# Substitutions in a minibinder against the UPF0235 protein GF309_12370

The target was the Asgard group UPF0235 protein GF309_12370, or possibly one domain of it: MSVSKEVIWQADAGTFLRVFVKPRSGKRNLLEEMTKNTIQLNLKSSARRGKANKELLKRVSKVLGISSGDISLVAGQRSRDKTLLIPSMEPDEIIEAFESLKEE

We started from this 90-residue minibinder: DEEVEELLDELDDRLSDISDGLRDGGPVPRKPLKKILRKLKRLGRRQAERDDDDSERSKRISRRIKVLIFFADSLIERIDEREAERRRRR

Modelled complex:
């Protein structure tokens, strides 16, 4: 699957990744939807400041096989549209990791 | 420090809106983006002048300013690339 460069792109600081989060979701699976223009993630935590963001970083880092300290939430602190920075991985590696969630 | 975090939240929202414009293929304003970048850099200098404050909040604010600068820089590059492509296609 080809994800748009406006959703995932490489820069000098690393790979930027945009996700849309659904807080207070009753679904167990992290990945809700992955298309050319969006990656949507289910989170259990409320949208209250800090809770959903902490869960997001923890669950994404687990999927990517890296430490949560290696991911930064760079934008979207108050928004469902979150922008992450992952310095240690390239776009294709990140996309492959999310695609593997569909096989569960 | 609460005032700084509120300003960062506002700049965050504006940068996210600009990123949405790139995703949707619409016009993306370069001038407001550069203004946001200048504000972030000014905030970073002011935050560095307060480096006698080692609190977790102060460290979090400093890190947040830095990553927002990285994000703004990346968006400028994306806009420049898109404008260069459009000029070649006229």
């Amino acid at each position: 699957m080809s994800v748009s460069k406006e959703v995932i792109w490489q820069a000098d600081a690393g790979t930027f990744l945009r996700v849309f989060v659904k807080p207070r979701s009753g679904k167990r699976n992290l990945l809700e939807e992955m298309t050319k223009n969006t990656i949507q993630l289910n989170l259990k935590s409320s949208a209250r400041r800090g809770k959903a963001n902490k869960e997001l970083l923890k669950r994404v880092s687990k999927v990517l096989g890296i430490s949560s300290g290696d991911i930064s939430l760079v934008a979207g602190q108050r928004s469902r549209d979150k922008t992450l920075l992952i310095p240690s991985m390239e776009p294709d590696e990140i996309i492959e990791a999310f695609e593997s969630l569909k096989e569960e | 420090d609460e005032e700084v975090e509120e300003l960062l939240d506002e700049l965050d929202d504006r940068l996210s809106d600009i990123s949405d414009g790139l995703r949707d293929g619409g016009p993306v304003p370069r001038k407001p983006l550069k203004k946001i970048l200048r504000k972030l850099k000014r905030l970073g200098r002011r935050q560095a002048e307060r480096d006698d404050d080692d609190s977790e909040r102060s460290k979090r604010i400093s890190r947040r300013i830095k990553v927002l600068i990285f994000f703004a820089d990346s968006l400028i590059e994306r806009i420049d690339e898109r404008e260069a492509e459009r000029r070649r296609r006229r």

The site spanned the target's strands and their neighboring loops. Binder helix 3 lay over a largely hydrophobic patch formed by the target's Trp9, Phe16, Val74, Ala75 and Thr83. Helix 1 met a more polar region, including the target's Arg18 and Arg78 and the backbone of Gly76 and Gln77.

Every structure and binding outcome here was predicted by computation, and none was measured.

## Step 1: G25K

When G25K was introduced, the predicted complex was about as tight as before, so glycine stayed. Neither residue made lasting contact with the target from this binder loop.

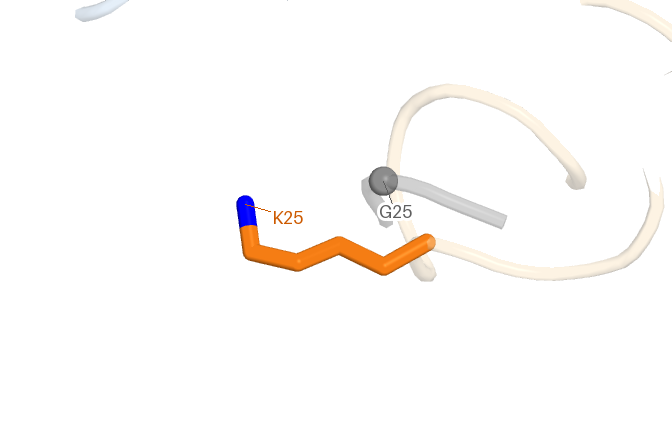
G25K is shown with the old residue gray and the new one orange; target residues, blue in other close-ups, are too distant to appear. Here and below, any dashes link polar atoms that lie close in one sampled model; a bond that most other predictions lack is treated as absent in the text.

## Step 2: V67L

V67L was highly favorable for predicted binding and was carried forward. On helix 3, valine had rested against the target's Val74. Leucine, one carbon longer, reached target Ser72 as well, while binder Ser74 settled against target Trp9. The extra reach probably filled the space over this strand better.

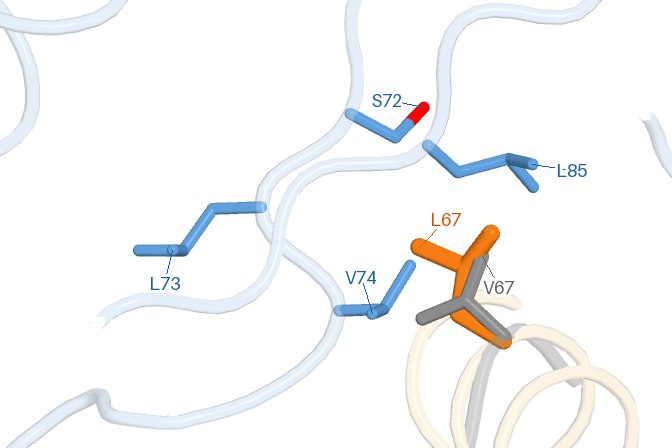
V67L is shown with target Ser72, Leu73, Val74 and Leu85.

## Step 3: F70W and L75D

In terms of modelled binding, F70W with L75D fell far behind the best design so far. On helix 3, Trp70 kept phenylalanine's contact with target Ala13 and added Leu85, while Asp75, like leucine, only grazed target Trp9. Binder Ser19 lost its hydrogen bond to target Arg18, and binder Ser74 its packing against Trp9. Either the bulk or the charge could have been responsible.

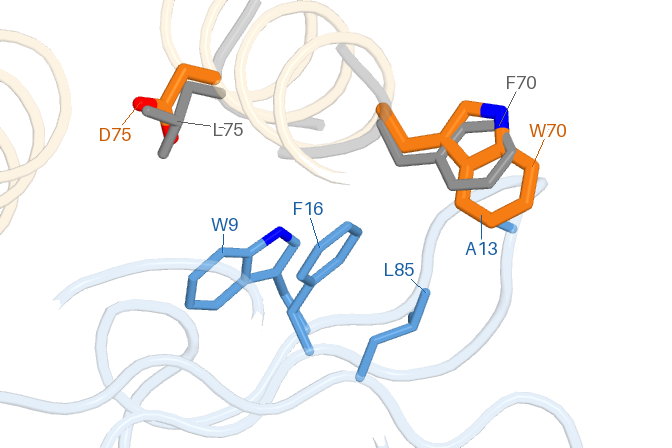
F70W and L75D are shown with target Trp9, Ala13, Phe16 and Leu85.

## Step 4: F71M and S74E

Against the target, the form with F71M and S74E was predicted to perform far worse than the best design so far. Binder Phe71 had covered the hydrophobic patch, and binder Ser74 had hydrogen-bonded to target Trp9. The variant could not be placed reliably, so the missing ring and the new charge both remained suspects.

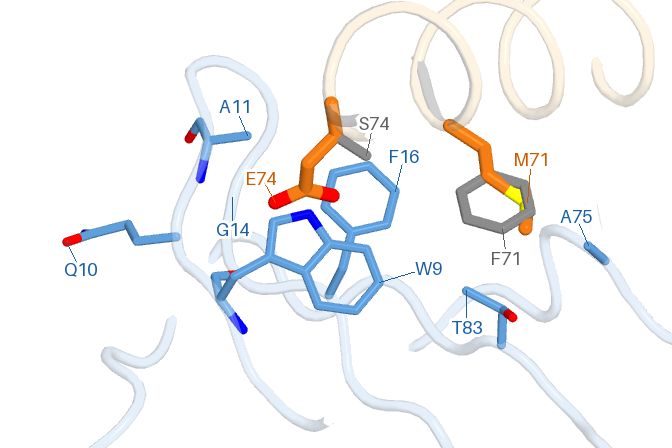
F71M and S74E are laid onto the earlier pose, with target Trp9, Phe16, Ala75 and Thr83.

## Step 5: E10K and S74A

The paired substitutions E10K and S74A weakened predicted binding. On helix 1, position 10 only brushed target Arg78 with either charge. Binder Ala74 still sat against target Trp9 and Phe16 but lacked serine's hydrogen bond to Trp9. Binder Arg63 also lost its bond to target Ser72, although binder Arg64 gained contact with target Gln77. The missing hydroxyl was a plausible cause, but was not isolated.

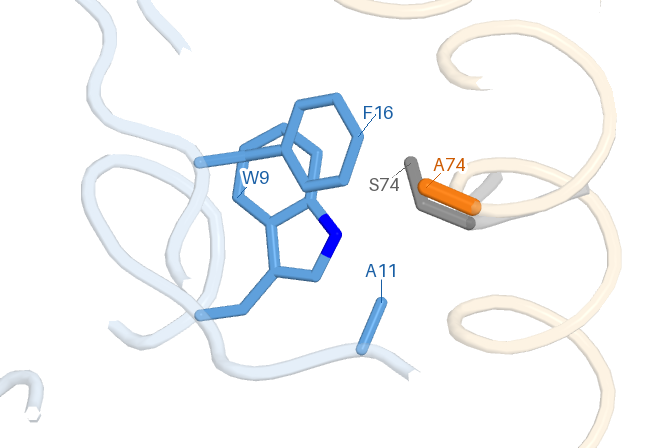
S74A is shown with target Trp9, Ala11 and Phe16.

## Step 6: L68H and F71Y

In the presence of L68H and F71Y, modelled binding appeared greatly diminished. Binder His68 hydrogen-bonded to the backbone of target Val74, which leucine had scarcely reached. Binder Tyr71 kept phenylalanine's partners and added a hydrogen bond to target Thr83, while binder Ser74 lost its packing against target Trp9. Burying polar groups may have cost more than the new bonds repaid.

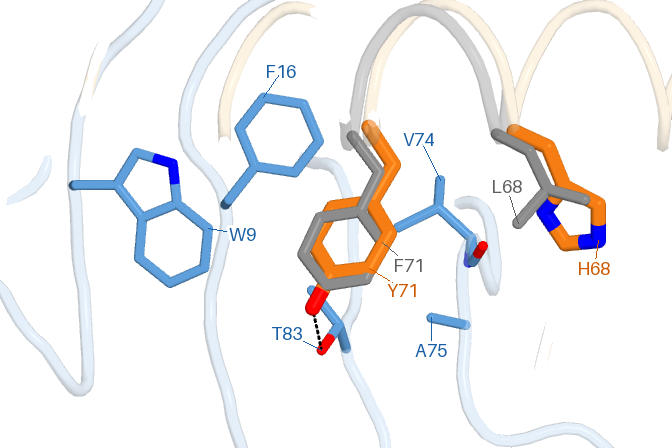
F71Y and L68H are shown with target Trp9, Phe16, Val74, Ala75 and Thr83.

## Step 7: R23H

When R23H was introduced, the predicted complex was much weaker. On helix 1, histidine kept the contact with target Glu6 and removed a positive charge near target Arg18, but gave up arginine's salt bridge to target Asp81. Binder Asp12 also lost its bond to the backbone of target Gln77. In this setting, the losses apparently outweighed the relief.

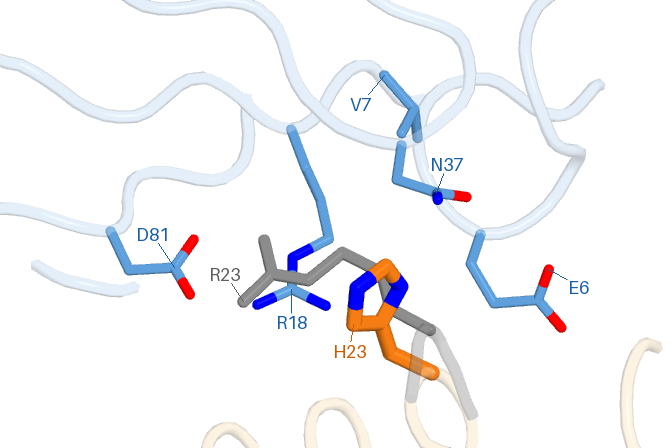
R23H is shown with target Glu6, Arg18, Asn37 and Asp81.

## Step 8: S74F

S74F was strongly unfavorable for predicted binding. Phenylalanine touched target Trp9 but lost serine's hydrogen bond to it, and binder positions 71 and 74 both lost their packing against target Phe16. The ring was probably too large for this spot.

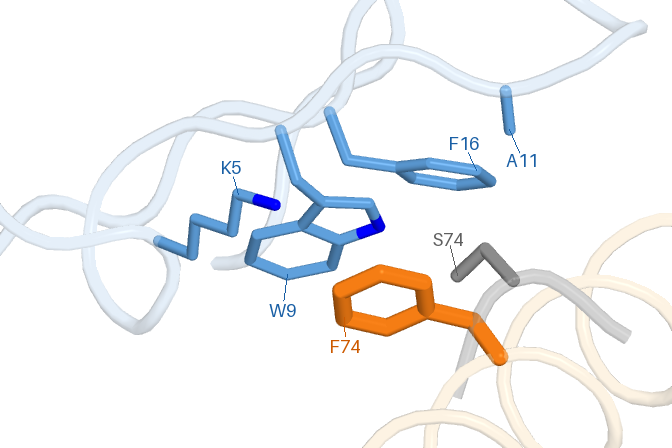
S74F is shown with target Lys5, Trp9, Ala11 and Phe16.

## Step 9: R23H and F70A

In terms of predicted binding, R23H with F70A improved on the best design so far, and both were kept. Binder His23 again lacked the salt bridge to target Asp81, but now lay against target Glu6 and Arg18 and hydrogen-bonded to the backbone of Asn37. Binder Ala70 only skimmed target Ala13, where phenylalanine had rested, and Phe16. Binder Ser74 lost its packing against target Trp9.

Recall that R23H alone had fared badly, so F70A made the difference in that background. Perhaps removing the ring let the binder settle differently, though F70A was never tried alone.

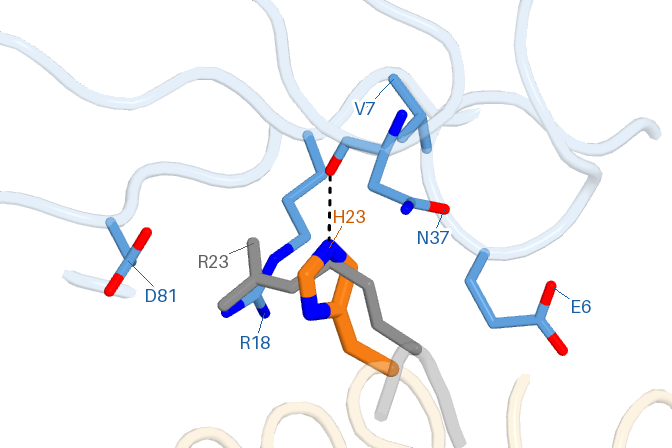
R23H is shown with target Glu6, Val7, Arg18, Asn37 and Asp81.

## Step 10: L68I and S74D

Against the target, the form with L68I and S74D was computed to perform far worse than the best design so far. Binder Leu68 had only grazed target Val74, whereas binder Ser74 had engaged target Trp9 and Phe16. No trustworthy arrangement emerged for the variant. An acid beside those rings was again suspect, and again had company.

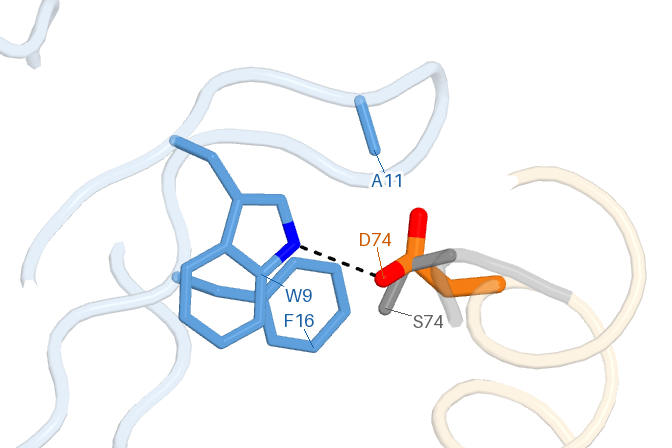
S74D is shown with target Trp9, Ala11 and Phe16.

## Step 11: R64K

The conservative substitution R64K, on helix 3, weakened predicted binding. Both residues made only glancing contact with target Gln77, which explained little. Elsewhere, binder Asp9 lost its packing against target Arg78.

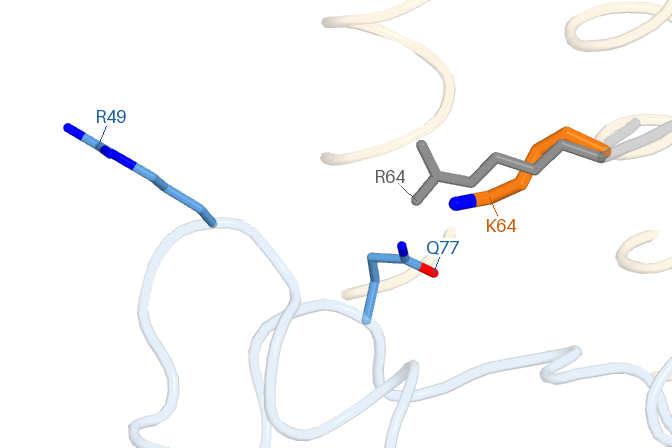
R64K is shown with target Arg49 and Gln77.

## Step 12: L75K

In the presence of L75K, computed binding appeared sharply diminished. Lysine lay more closely against target Trp9 than leucine had, binder Arg64 gained contact with target Gln77, and binder Glu77 bonded to the backbone of target Asp12. However, binder Arg78 came off Trp9, and binder Ser19 lost its bond to target Arg18, as it had in the L75D variant. A charge at position 75 may have unsettled the surrounding interface.

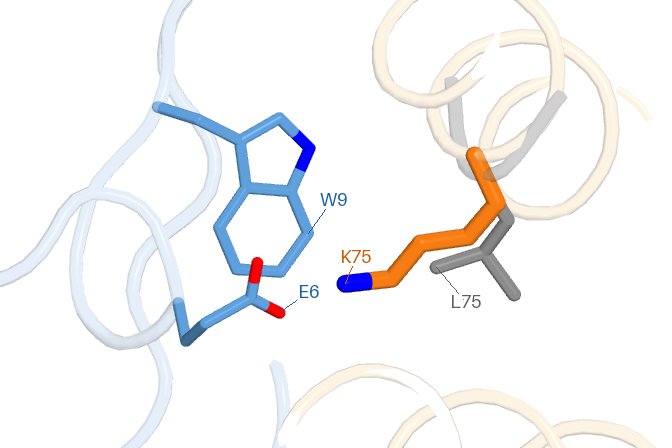
L75K is shown with target Glu6 and Trp9.

## Step 13: S19E

When S19E was introduced, the predicted complex was tighter, and the substitution was carried forward. On helix 1, serine had hydrogen-bonded to target Arg18. Glutamate formed a salt bridge instead and lay against both Arg18 and target Trp9. Its charge and length seemed to suit an arginine beside an aromatic ring.

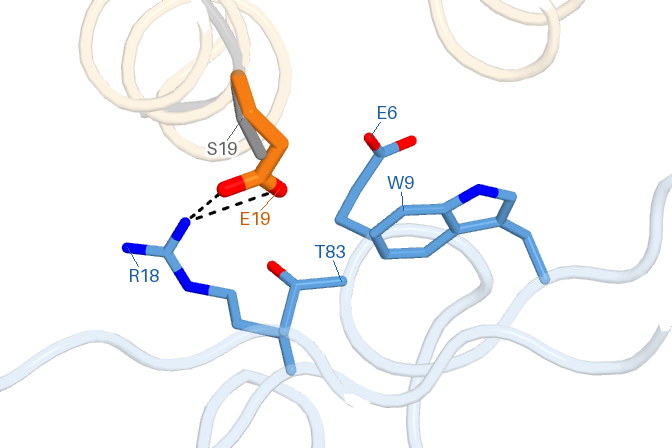
S19E is shown with target Glu6, Trp9, Arg18 and Thr83.

## Step 14: S74F

On this newer design, S74F was again very unfavorable for predicted binding. The ring touched target Trp9 and Phe16, but serine's hydrogen bond was gone. Binder Glu19 and Phe71 lost their packing against Trp9, and binder His23 its bond to target Asn37, suggesting that the bulk pushed other contacts apart.

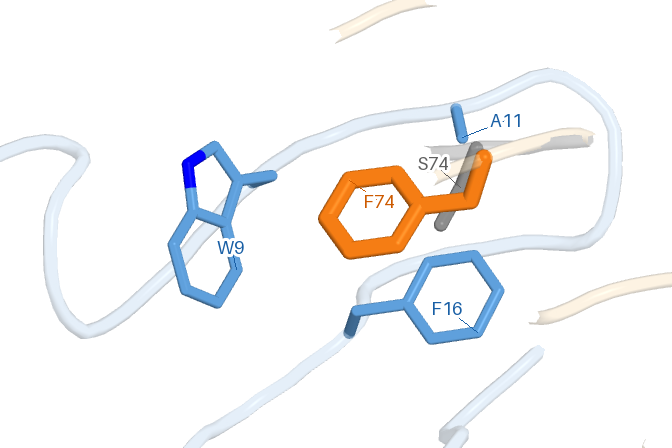
S74F is shown with target Trp9, Ala11 and Phe16.

## Step 15: S16V

The helix 1 substitution S16V left predicted binding about where it was and was not kept. It traded serine's hydrogen bond to the backbone of target Gly76 for contact with target Ala75. Binder His23 gained a bond to target Arg18, and binder Glu77 a contact with target Ala11. The exchanges apparently balanced.

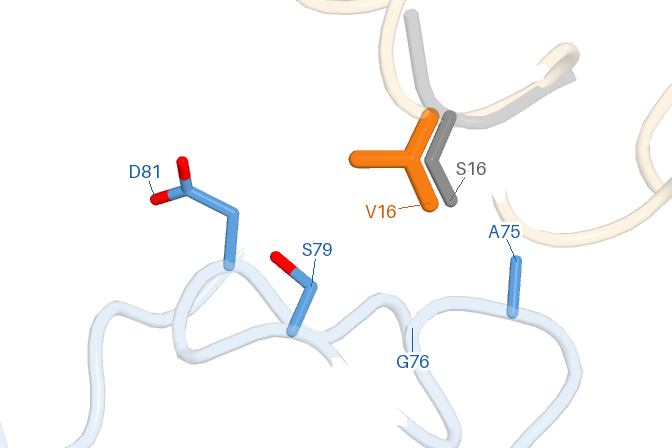
S16V is shown with target Ala75, Gly76, Ser79 and Asp81.

## Step 16: L7I and D17E

In the presence of L7I and D17E, modelled binding appeared essentially unaffected, and neither was retained. These helix 1 positions had no persistent target contact before or after.

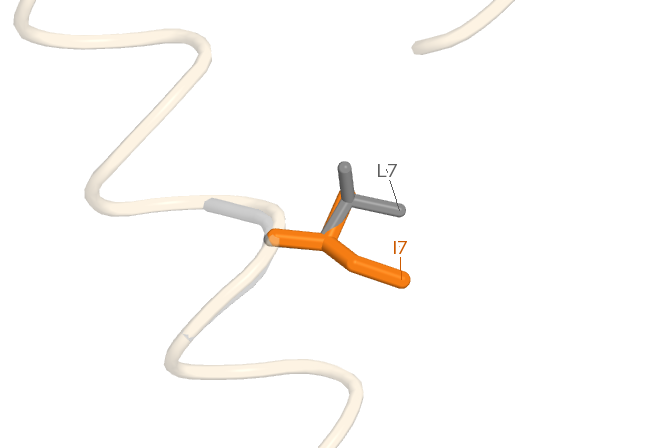
L7I is shown with no target residue near enough to draw.

## Step 17: D12Y and H23Q

Against the target, the form with D12Y and H23Q was predicted to perform far worse than the best design so far. Binder Asp12 had hydrogen-bonded to the target backbone at Gly76 and Gln77, and binder His23 at Asn37. With both replaced, the binder had no dependable placement, so neither substitution could be singled out.

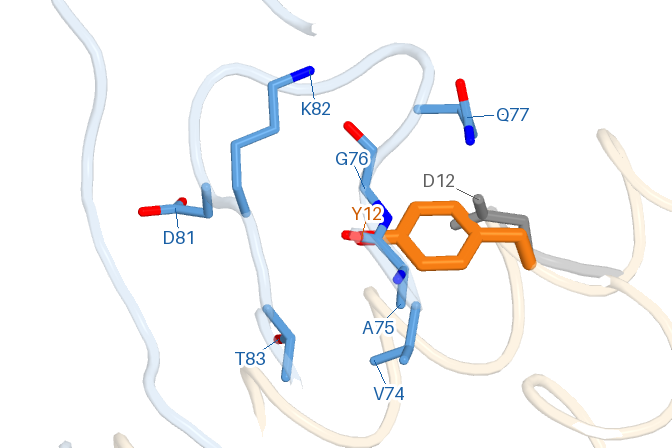
D12Y is laid onto the earlier pose, with target Ala75, Gly76, Gln77 and Asp81.

## Step 18: D12T and E83D

D12T with E83D was roughly neutral for predicted binding and was not adopted. Binder Thr12 still touched target Ala75 but lost aspartate's backbone bonds, while position 83, on helix 3, had no lasting contact either way. Binder Asp9, Ser16 and Glu19 also lost interactions, perhaps offset by a hydrogen bond from Glu19 to target Thr83 and a salt bridge from binder Glu81 to target Lys5.

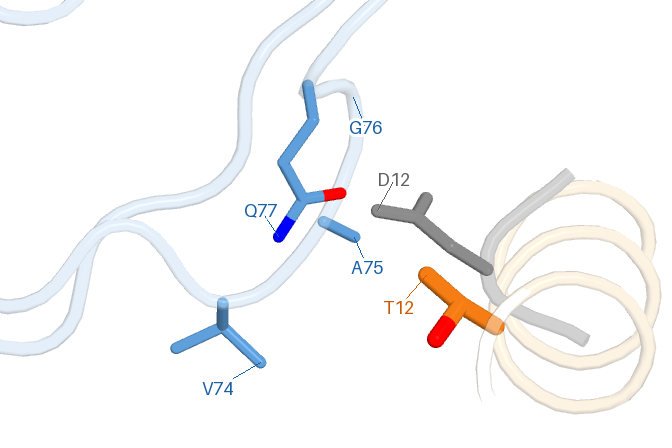
D12T is shown with target Val74, Ala75, Gly76 and Gln77.

## V67L, R23H, F70A and S19E together

The best design overall had a confidently modelled interface and was predicted to bind far better than the start: DEEVEELLDELDDRLSDIEDGLHDGGPVPRKPLKKILRKLKRLGRRQAERDDDDSERSKRISRRIKLLIAFADSLIERIDEREAERRRRR

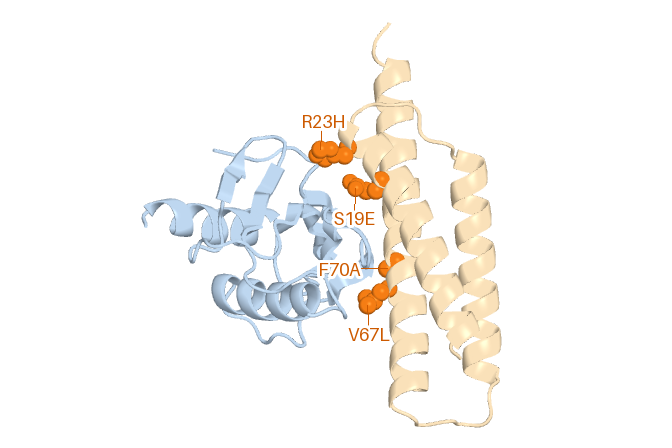
The final complex is shown with the target pale blue, the binder pale orange and the side chains changed from the start as orange spheres.

So what did this target want? On binder helix 3, the predictions favored leucine at 67, reaching target Ser72 and Val74, and a small hydrogen-bonding serine at 74, beside target Trp9. Phenylalanine at 71 covered the hydrophobic patch, though its replacements were tested only in pairs. Arginine was preferred to lysine at 64.

On helix 1, they favored acids facing the target's arginines, most clearly glutamate at 19 against Arg18. Aspartate at 12 held the target's loop backbone, although a threonine variant kept pace. Histidine at 23 was favored only alongside alanine at 70.

The predictions argued against bulk at binder position 74 and lysine at 75. Less directly, paired substitutions warned against acids at 74 or 75, and against extra polar groups at 68 and 71, even when those made new hydrogen bonds.